Scientist: The target is the Apea-like HEPN domain-containing protein from Pedobacter sp. KBW06.

Target sequence: MHFGFFFDLKAGEEATMNVPDFRPKINSRYQNYNLFRSFLNVCSSTGEAVDDSLLQLLERMIPEKRSELARMDFSKRRDEFSELIKKNEAIKKLPELDSSTKRKAITTTFAQFVKLRNYYTHGKLILNYEKEEYYIQIINKSTGIKMTYGIDRNILKSFLDVGTDLIQLFSIISHGT

Starting minibinder: MRRRRLTPSERLRLFAKGFKYYVDLVLAFFLGPDDDLDPFGGDDDDDDDYPARFQIAEQALAAAQAFLAALPRVVRD

The predicted pose of the binder on its target:
Amino acid sequence: MHFGFFFDLKAGEEATMNVPDFRPKINSRYQNYNLFRSFLNVCSSTGEAVDDSLLQLLERMIPEKRSELARMDFSKRRDEFSELIKKNEAIKKLPELDSSTKRKAITTTFAQFVKLRNYYTHGKLILNYEKEEYYIQIINKSTGIKMTYGIDRNILKSFLDVGTDLIQLFSIISHGT
Amino acid sequence: MRRRRLTPSERLRLFAKGFKYYVDLVLAFFLGPDDDLDPFGGDDDDDDDYPARFQIAEQALAAAQAFLAALPRVVRD
């Protein structure tokens, strides 16, 4: 497993949709809205699988907090995981986690994973008819600013790869300690 | 008594391989560069690749989702 910085989360421009009513004539390669929604659903389900595996790990490793852990959201469970790998000496002996560089890479990657999972789960799928491109629109709740994030195949691939790597890492920790 | 059983780590590795295979198919047939992929022929702009390419992508997405739905069983044993 190799964790590191791989997400480029640029602020998008504010988008105003002008949607012409002639979708059937758009190039089908990039224009199947239902396929994009189904792919984002796979991304969202991957995020839930990671969170479920994370909860099982945390309940095993911090059983005195089981009730609290079950009521946390994903971001808070990620914070608990980050604290766990910083402080637990048995975990720090695992080859995957035996340096502060490796632990920092994992916590940075996991923070970015949770952020992308929130985009893929809560974002609005928008078609730009002029560019024939799909993107995700997010509204920043604190500022009201609309941001757009293009659907990038490399970022999507990395997101899904990181998801499976995290699930495997949680299993390594569970069986290695 | 014993037949050879996969460990949880081995099962997760096989799960990840299968899931990634179908993700790669979706990316290749849906979001990939067109010049390198033409499994069903045709280069007409009107309708040449839509049914076949998107059908393959839809099937690969369904398979990827099925892998995720099976994950609790993979982890359980």

Colleague: All structures and binding effects here are computed from modelled interfaces, not measured.

Scientist: The first mutant changes the binder's Asp24 to Pro, Asp34 to Arg and Phe54 to Leu. Asp24 forms a salt bridge with target Lys157, Asp34 has no lasting contact, and Phe54 rests on target Leu35. Is it predicted to bind more strongly than the start?

Colleague: No, far more weakly, with no reliable placement on the target. Proline removes the charge and could disrupt the first helix, though any of the replacements may contribute. The start remains the working design.

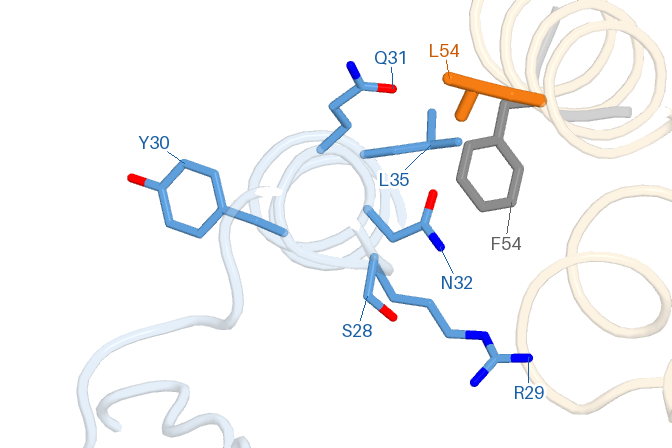
Phe54 to Leu near target Gln31, Asn32 and Leu35, with the old side chain gray, the new one orange and target residues blue. Each close-up shows one of several predicted models, with close polar atoms joined by dashes; the text counts only contacts that most of the models share.

Scientist: Next come Leu31 to Val, Tyr50 to Phe and Leu68 to Trp. On the target, Leu31 touches Arg153, Tyr50 touches Ser28 and hydrogen-bonds to Asn32, and Leu68 meets Ser45 and Thr46. How does predicted binding shift, if at all?

Colleague: Sharply downward. Val31 keeps its partner, and Trp68 extends to target Ala49, Thr164 and Ile167, but Phe50 only grazes target Gln31. Losing the tyrosine's hydrogen bond may outweigh the added surface, although that isn't isolated.

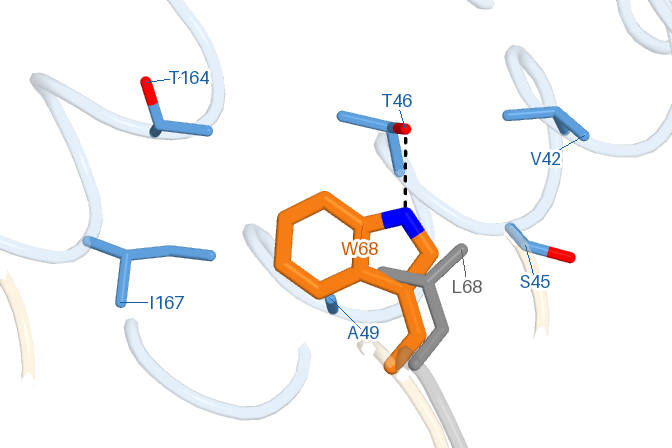
Leu68 to Trp near target Ser45, Thr46, Ala49 and Ile167.

Scientist: Take Arg53 to Asp, at a second-helix position with no regular target partner. True or false: the binder is predicted to lose ground.

Colleague: True, a great deal, and its position becomes uncertain. Contacts don't explain this. Perhaps another negative charge beside the binder's aspartate-rich loop destabilizes the fold.

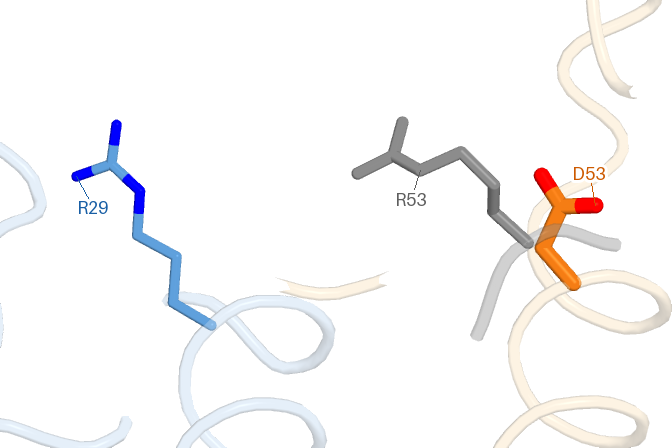
Arg53 to Asp near target Arg29.

Scientist: Now Asp24 to Glu, Phe30 to Val and Ala64 to Tyr. Asp24 pairs with target Lys157, Phe30 lies against target Leu35 and Phe36, and Ala64 brushes target Val42. Is this a better binder in the predictions?

Colleague: No, a much poorer one, without a trustworthy binding mode. Valine may leave a hydrophobic gap, tyrosine may crowd the interface, or glutamate may fit the salt bridge poorly. These can't be separated.

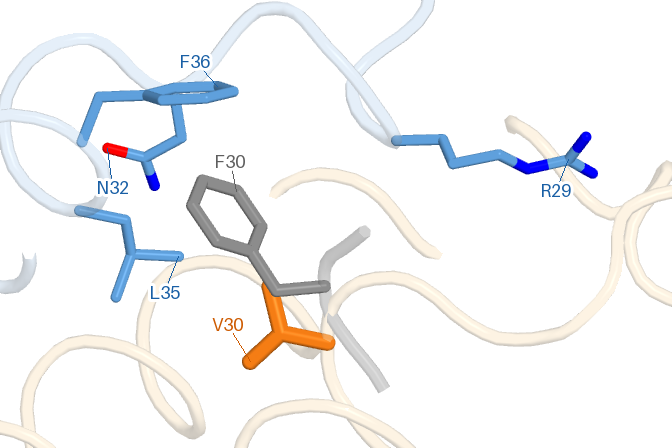
Phe30 to Val, overlaid on the earlier pose, near target Asn32, Leu35 and Phe36.

Scientist: Asp35 to Glu alters a binder loop residue with no consistent target contact. Is the mutant predicted to be stronger?

Colleague: No, far weaker, and it doesn't dock convincingly. The charge is unchanged and the contacts offer no explanation.

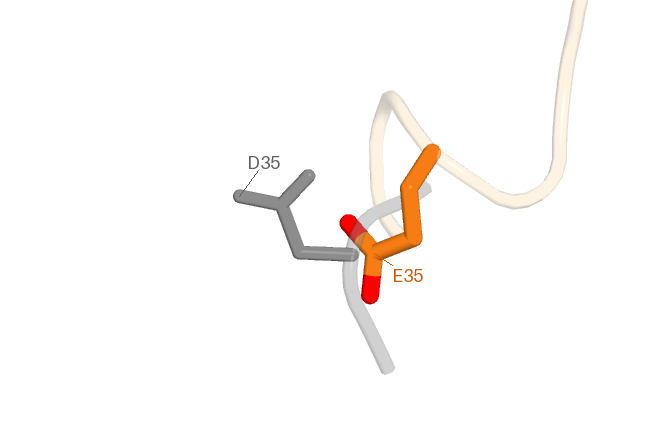
Asp35 to Glu, with no target residue close enough to show.

Scientist: What about Leu31 to Phe, where the leucine ends the first helix against target Arg153? Which way does modelled binding move?

Colleague: Strongly upward, so this becomes the working design. Phe31 keeps Arg153 and adds target Phe36, Asp152 and Leu156, while the binder's Phe30 gains target Tyr134. The larger ring probably fills a partly hydrophobic recess that a smaller side chain leaves open.

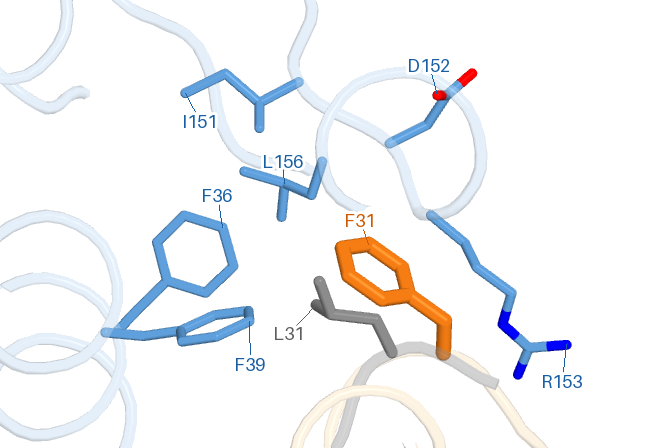
Leu31 to Phe among target Phe36, Asp152, Arg153 and Leu156.

Scientist: Next are Arg2 to Ser, Lys20 to Arg and Gly42 to Ser. Only Lys20 engages the target, through a salt bridge to Asp161. True or false: predicted binding falls below the working design's.

Colleague: False, it is about the same, and nothing is carried forward. Arg20 keeps that bridge, adds one to target Asp165 and hydrogen-bonds to target Thr164, while the serines find no partner. Exposed polar bonds compete with water, which may limit their value.

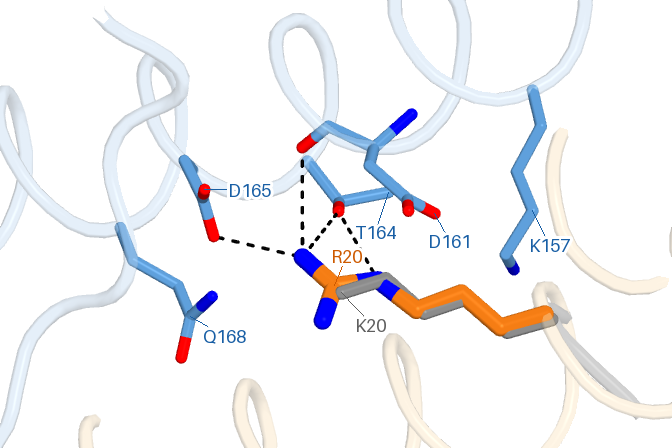
Lys20 to Arg near target Asp161, Thr164 and Asp165.

Scientist: Consider Ala16 to Gln, Leu61 to Phe and Leu71 to Asn. On the target, Ala16 touches Thr164, Leu61 sits among Leu35, Ser38, Phe39 and Val42, and Leu71 meets Ile167. Do the predictions make this the better binder?

Colleague: No, a far poorer one, with no dependable placement. Polar amides replace two nonpolar contacts, and a ring may overfill Leu61's site. Any of these could be responsible.

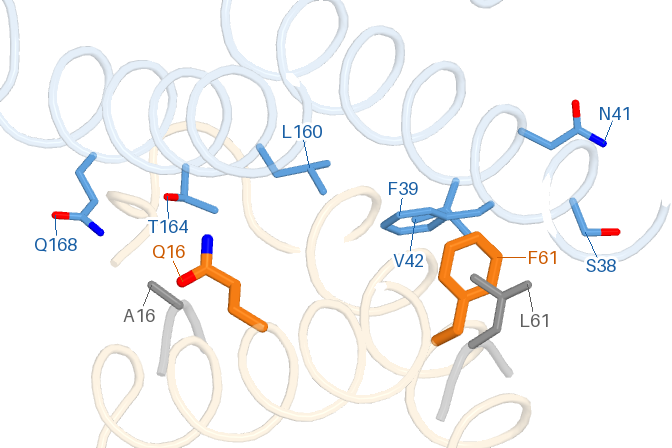
Leu61 to Phe and Ala16 to Gln, overlaid on the earlier pose, near target Phe39, Val42 and Thr164.

Scientist: Then Leu61 to Arg alone, at that same site beside target Phe39 and Val42. Is stronger binding expected?

Colleague: No, much weaker, and the docking is uncertain. Burying a long, charged side chain among mostly nonpolar neighbors is probably costly. The site seems to suit leucine's size and character.

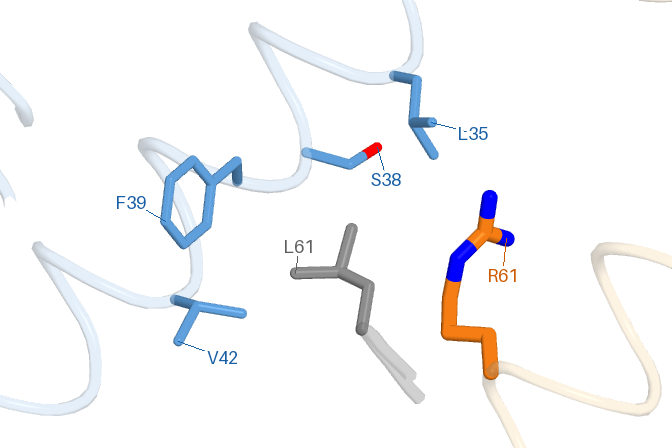
Leu61 to Arg, overlaid on the earlier pose, near target Leu35, Ser38, Phe39 and Val42.

Scientist: Now Val26 to Ile, Gln65 to Tyr and Val75 to Leu. These currently touch target Phe39, touch Val42 and skim Gln56, respectively. Does predicted binding shift?

Colleague: Not appreciably, so the working design stays. Ile26 keeps Phe39, Tyr65 adds target Asn41, and Leu75 only brushes target Ser53 and Ile167. These positions seem to have room for extra bulk without rewarding it.

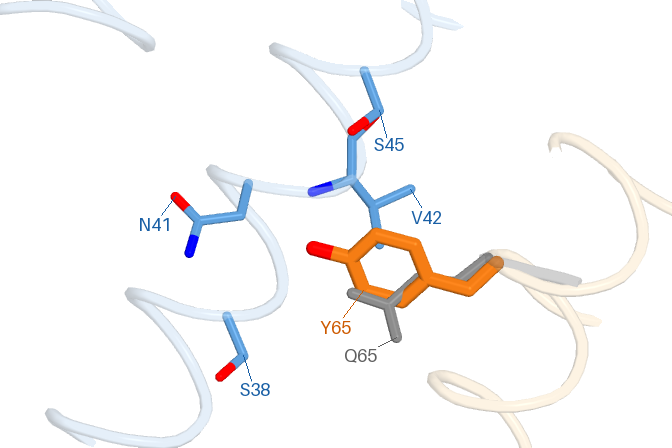
Gln65 to Tyr near target Asn41 and Val42.

Scientist: Take Ala28 to Lys, Glu58 to Asp and Leu71 to Trp. Ala28 grazes target Arg153, Glu58 leans on target Leu35, and Leu71 on target Ile167. True or false: this is modelled to bind less well.

Colleague: True, by a wide margin. Lys28 has no lasting contact, and Asp58 hardly reaches Leu35. Trp71 adds target Ala49 and Thr164, but the binder's Leu61 loses target Val42. The ring may pry the second helix away, though the other replacements could matter too.

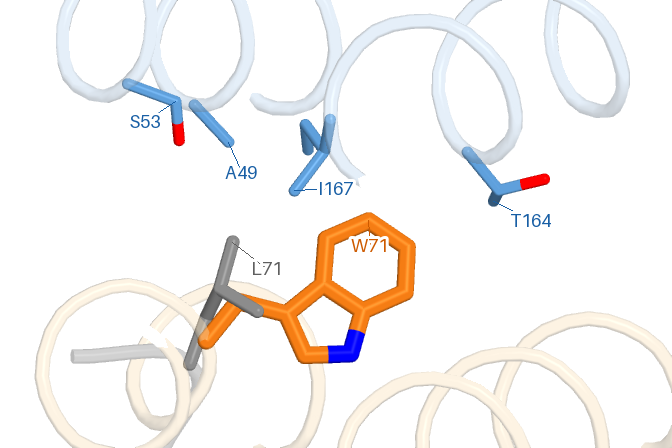
Leu71 to Trp near target Ala49, Thr164 and Ile167.

Scientist: Next, Leu12 to Glu, Leu61 to Arg and Gln65 to Asn. Leu12 touches target Gln168, Leu61 occupies its site by target Phe39, and Gln65 touches target Val42. Is this a better binder by prediction?

Colleague: No, far poorer, with no credible docked arrangement. Arg61 does that by itself, so we learn little about the other two.

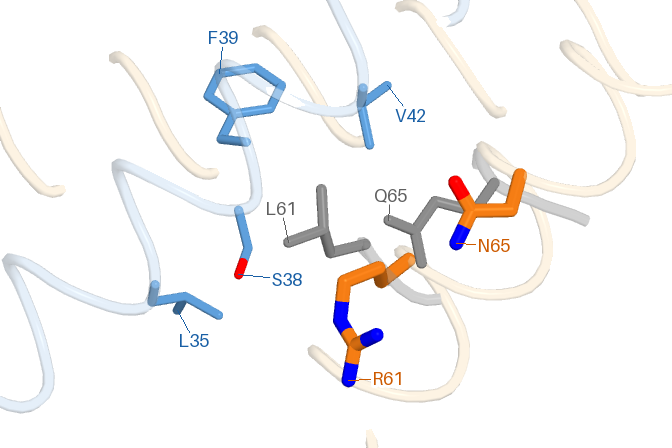
Leu61 to Arg and Gln65 to Asn, overlaid on the earlier pose, near target Leu35, Phe39 and Val42.

Scientist: What of Asp47 to Arg, Gln65 to Arg and Pro72 to Arg? Of these, only Gln65 has a regular partner, target Val42. Is the mutant predicted to be stronger?

Colleague: Yes, stronger, and all three replacements enter the working design. Arg72 forms salt bridges with target Glu48 and Asp52 and touches Ala49. Arg65 keeps Val42, and Arg47 stays free. Elsewhere, the binder's Val75 gains target Ser53 and Gln56, its Lys20 switches from target Asp161 to Asp165 for a salt bridge, and its Pro8 leaves target His175. Matching the acidic patch and removing a helix proline are plausible reasons, but no replacement is isolated.

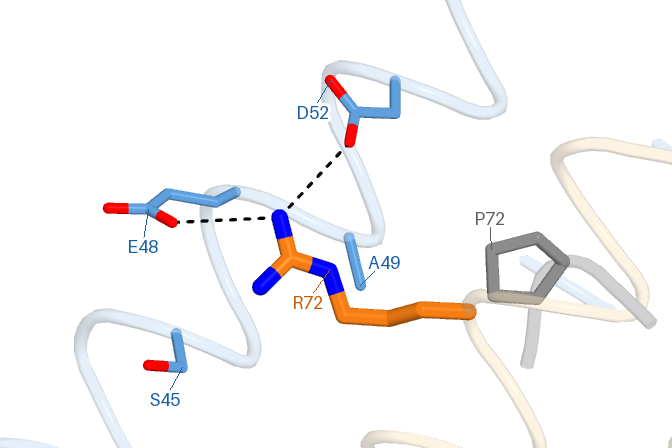
Pro72 to Arg near target Glu48, Ala49 and Asp52.

Scientist: Now Ser9 to Pro, Val23 to Thr and Phe30 to Leu. Ser9 has no stable contact, Val23 lies against target Phe39 and Leu160, and Phe30 against target Asn32, Leu35 and Phe36. How does computed binding respond?

Colleague: It drops steeply, and the binder repositions. Pro9 meets target Arg60 and Ser174, Thr23 hydrogen-bonds to target Thr164, and Leu30 moves to target Phe39 and Leu156. The binder's Phe19 loses target Val42 and Leu160. A hydroxyl at position 23 may be unwelcome in that hydrophobic patch, but this mutant alone can't show it.

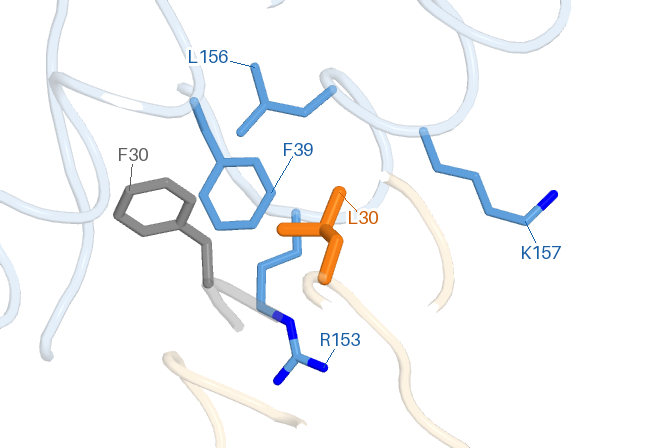
Phe30 to Leu, with the old binder overlaid on the new pose, near target Phe39 and Leu156.

Scientist: Then Phe30 to Leu alone, replacing the ring against target Asn32, Leu35 and Phe36. True or false: predicted binding suffers.

Colleague: False, it holds about level, and Phe30 stays. Leu30 touches target Leu35, Phe36 and Phe39. A sizeable hydrophobic side chain seems sufficient here, even without a ring.

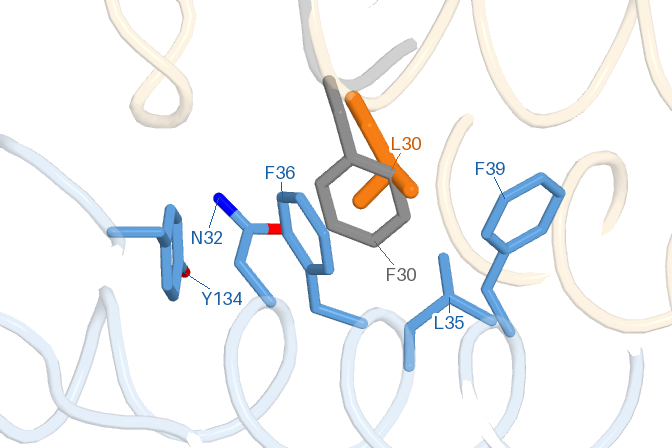
Phe30 to Leu near target Leu35, Phe36 and Phe39.

Scientist: Leu37 to Arg changes a binder loop residue that has no regular target partner. Is this expected to be the better binder?

Colleague: No, they're on par, and it isn't kept. Arg37 also stays clear of the target, presumably in solvent.

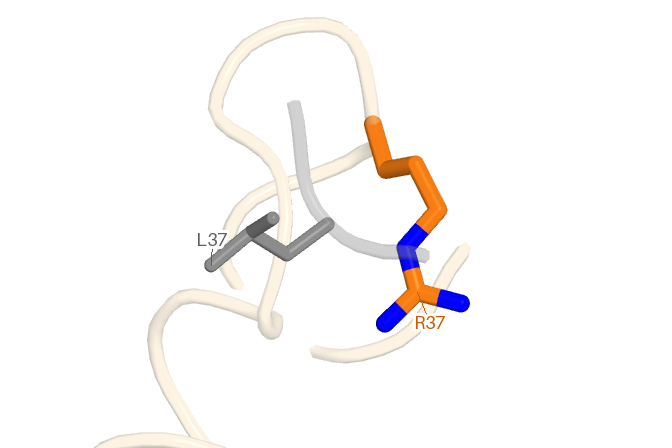
Leu37 to Arg, with the old binder overlaid on the new pose and no target residue close enough to show.

Scientist: And Ser9 to Pro alone, early in the first helix, where serine makes no lasting target contact? Is it predicted to be stronger?

Colleague: No, equivalent, so Ser9 stays. Pro9 touches target His175 with no evident gain. Proline is often tolerated in a helix's first turn.

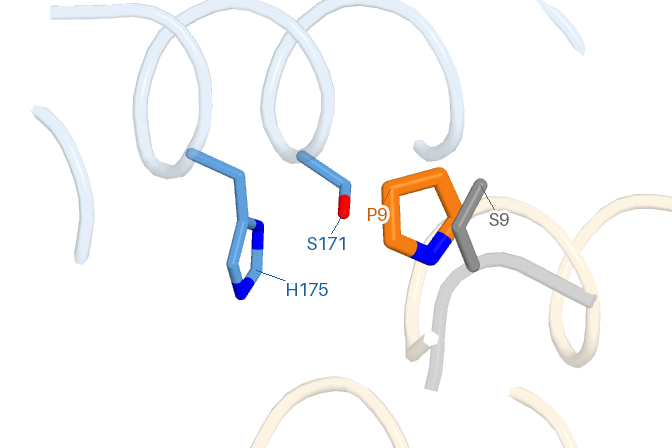
Ser9 to Pro near target Ser171 and His175.

Scientist: Take Val23 to Thr, Gly32 to Pro and Leu37 to Arg. Val23 contacts target Phe39 and Leu160, Gly32's backbone hydrogen-bonds to target Arg153, and Leu37 is free. Where does predicted binding go?

Colleague: Far down, with the binder displaced again. Thr23 bonds to target Thr164, Pro32 and Arg37 have no partners, and the binder's Phe19 again loses target Val42 and Leu160. Both displaced mutants share Thr23, and their other replacements are tolerated singly, except Pro32, which is untested alone. That points to the hydroxyl as the likely cause.

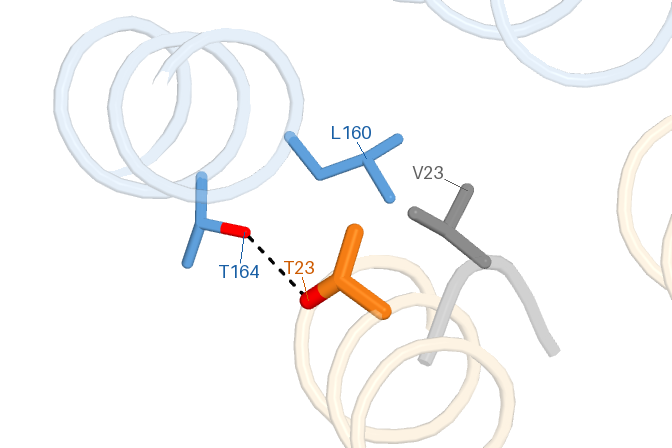
Val23 to Thr, with the old binder overlaid on the new pose, near target Leu160 and Thr164.

Scientist: Which design is best overall, and what does this target want?

Colleague: The best carries Leu31 to Phe, Asp47 to Arg, Gln65 to Arg and Pro72 to Arg. It is predicted to bind far better than the start, with a confidently modelled interface.

Final sequence: MRRRRLTPSERLRLFAKGFKYYVDLVLAFFFGPDDDLDPFGGDDDDRDDYPARFQIAEQALAAARAFLAALRRVVRD

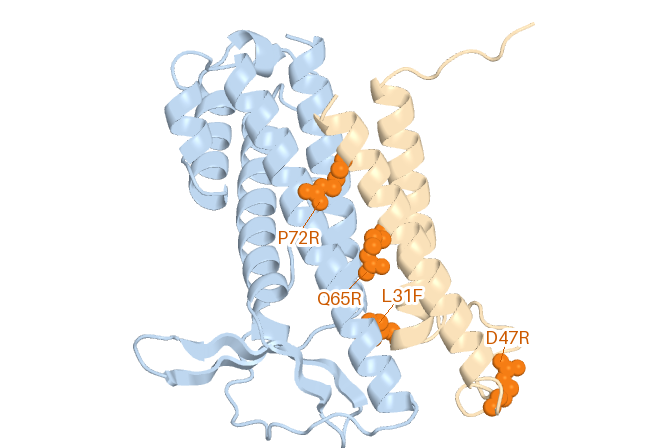
The final complex, with the target pale blue, the binder pale orange and side chains that differ from the start as orange spheres.

Colleague: The predictions favor a nonpolar center, with the binder's Phe19, Val23, Val26, Leu27 and Leu61 covering target Leu35, Phe39, Val42 and Leu160. Binder position 31 benefits from an aromatic ring reaching target Phe36 and Leu156, while position 30 accepts phenylalanine or leucine.

Around that center, the favored design matches charges, pairing its Lys20 with target Asp165, Asp24 with target Lys157, and Arg72 with target Glu48 and Asp52. Its Tyr50 hydrogen-bonds to target Ser28 and Asn32, and position 65 accepts varied long or bulky side chains.

The predictions argue against arginine at binder position 61, aspartate at 53, glutamate at 35 and probably threonine at 23. Tryptophan at 68 or 71 appears only in much poorer mutants, so a bigger side chain is no guarantee of better modelled binding.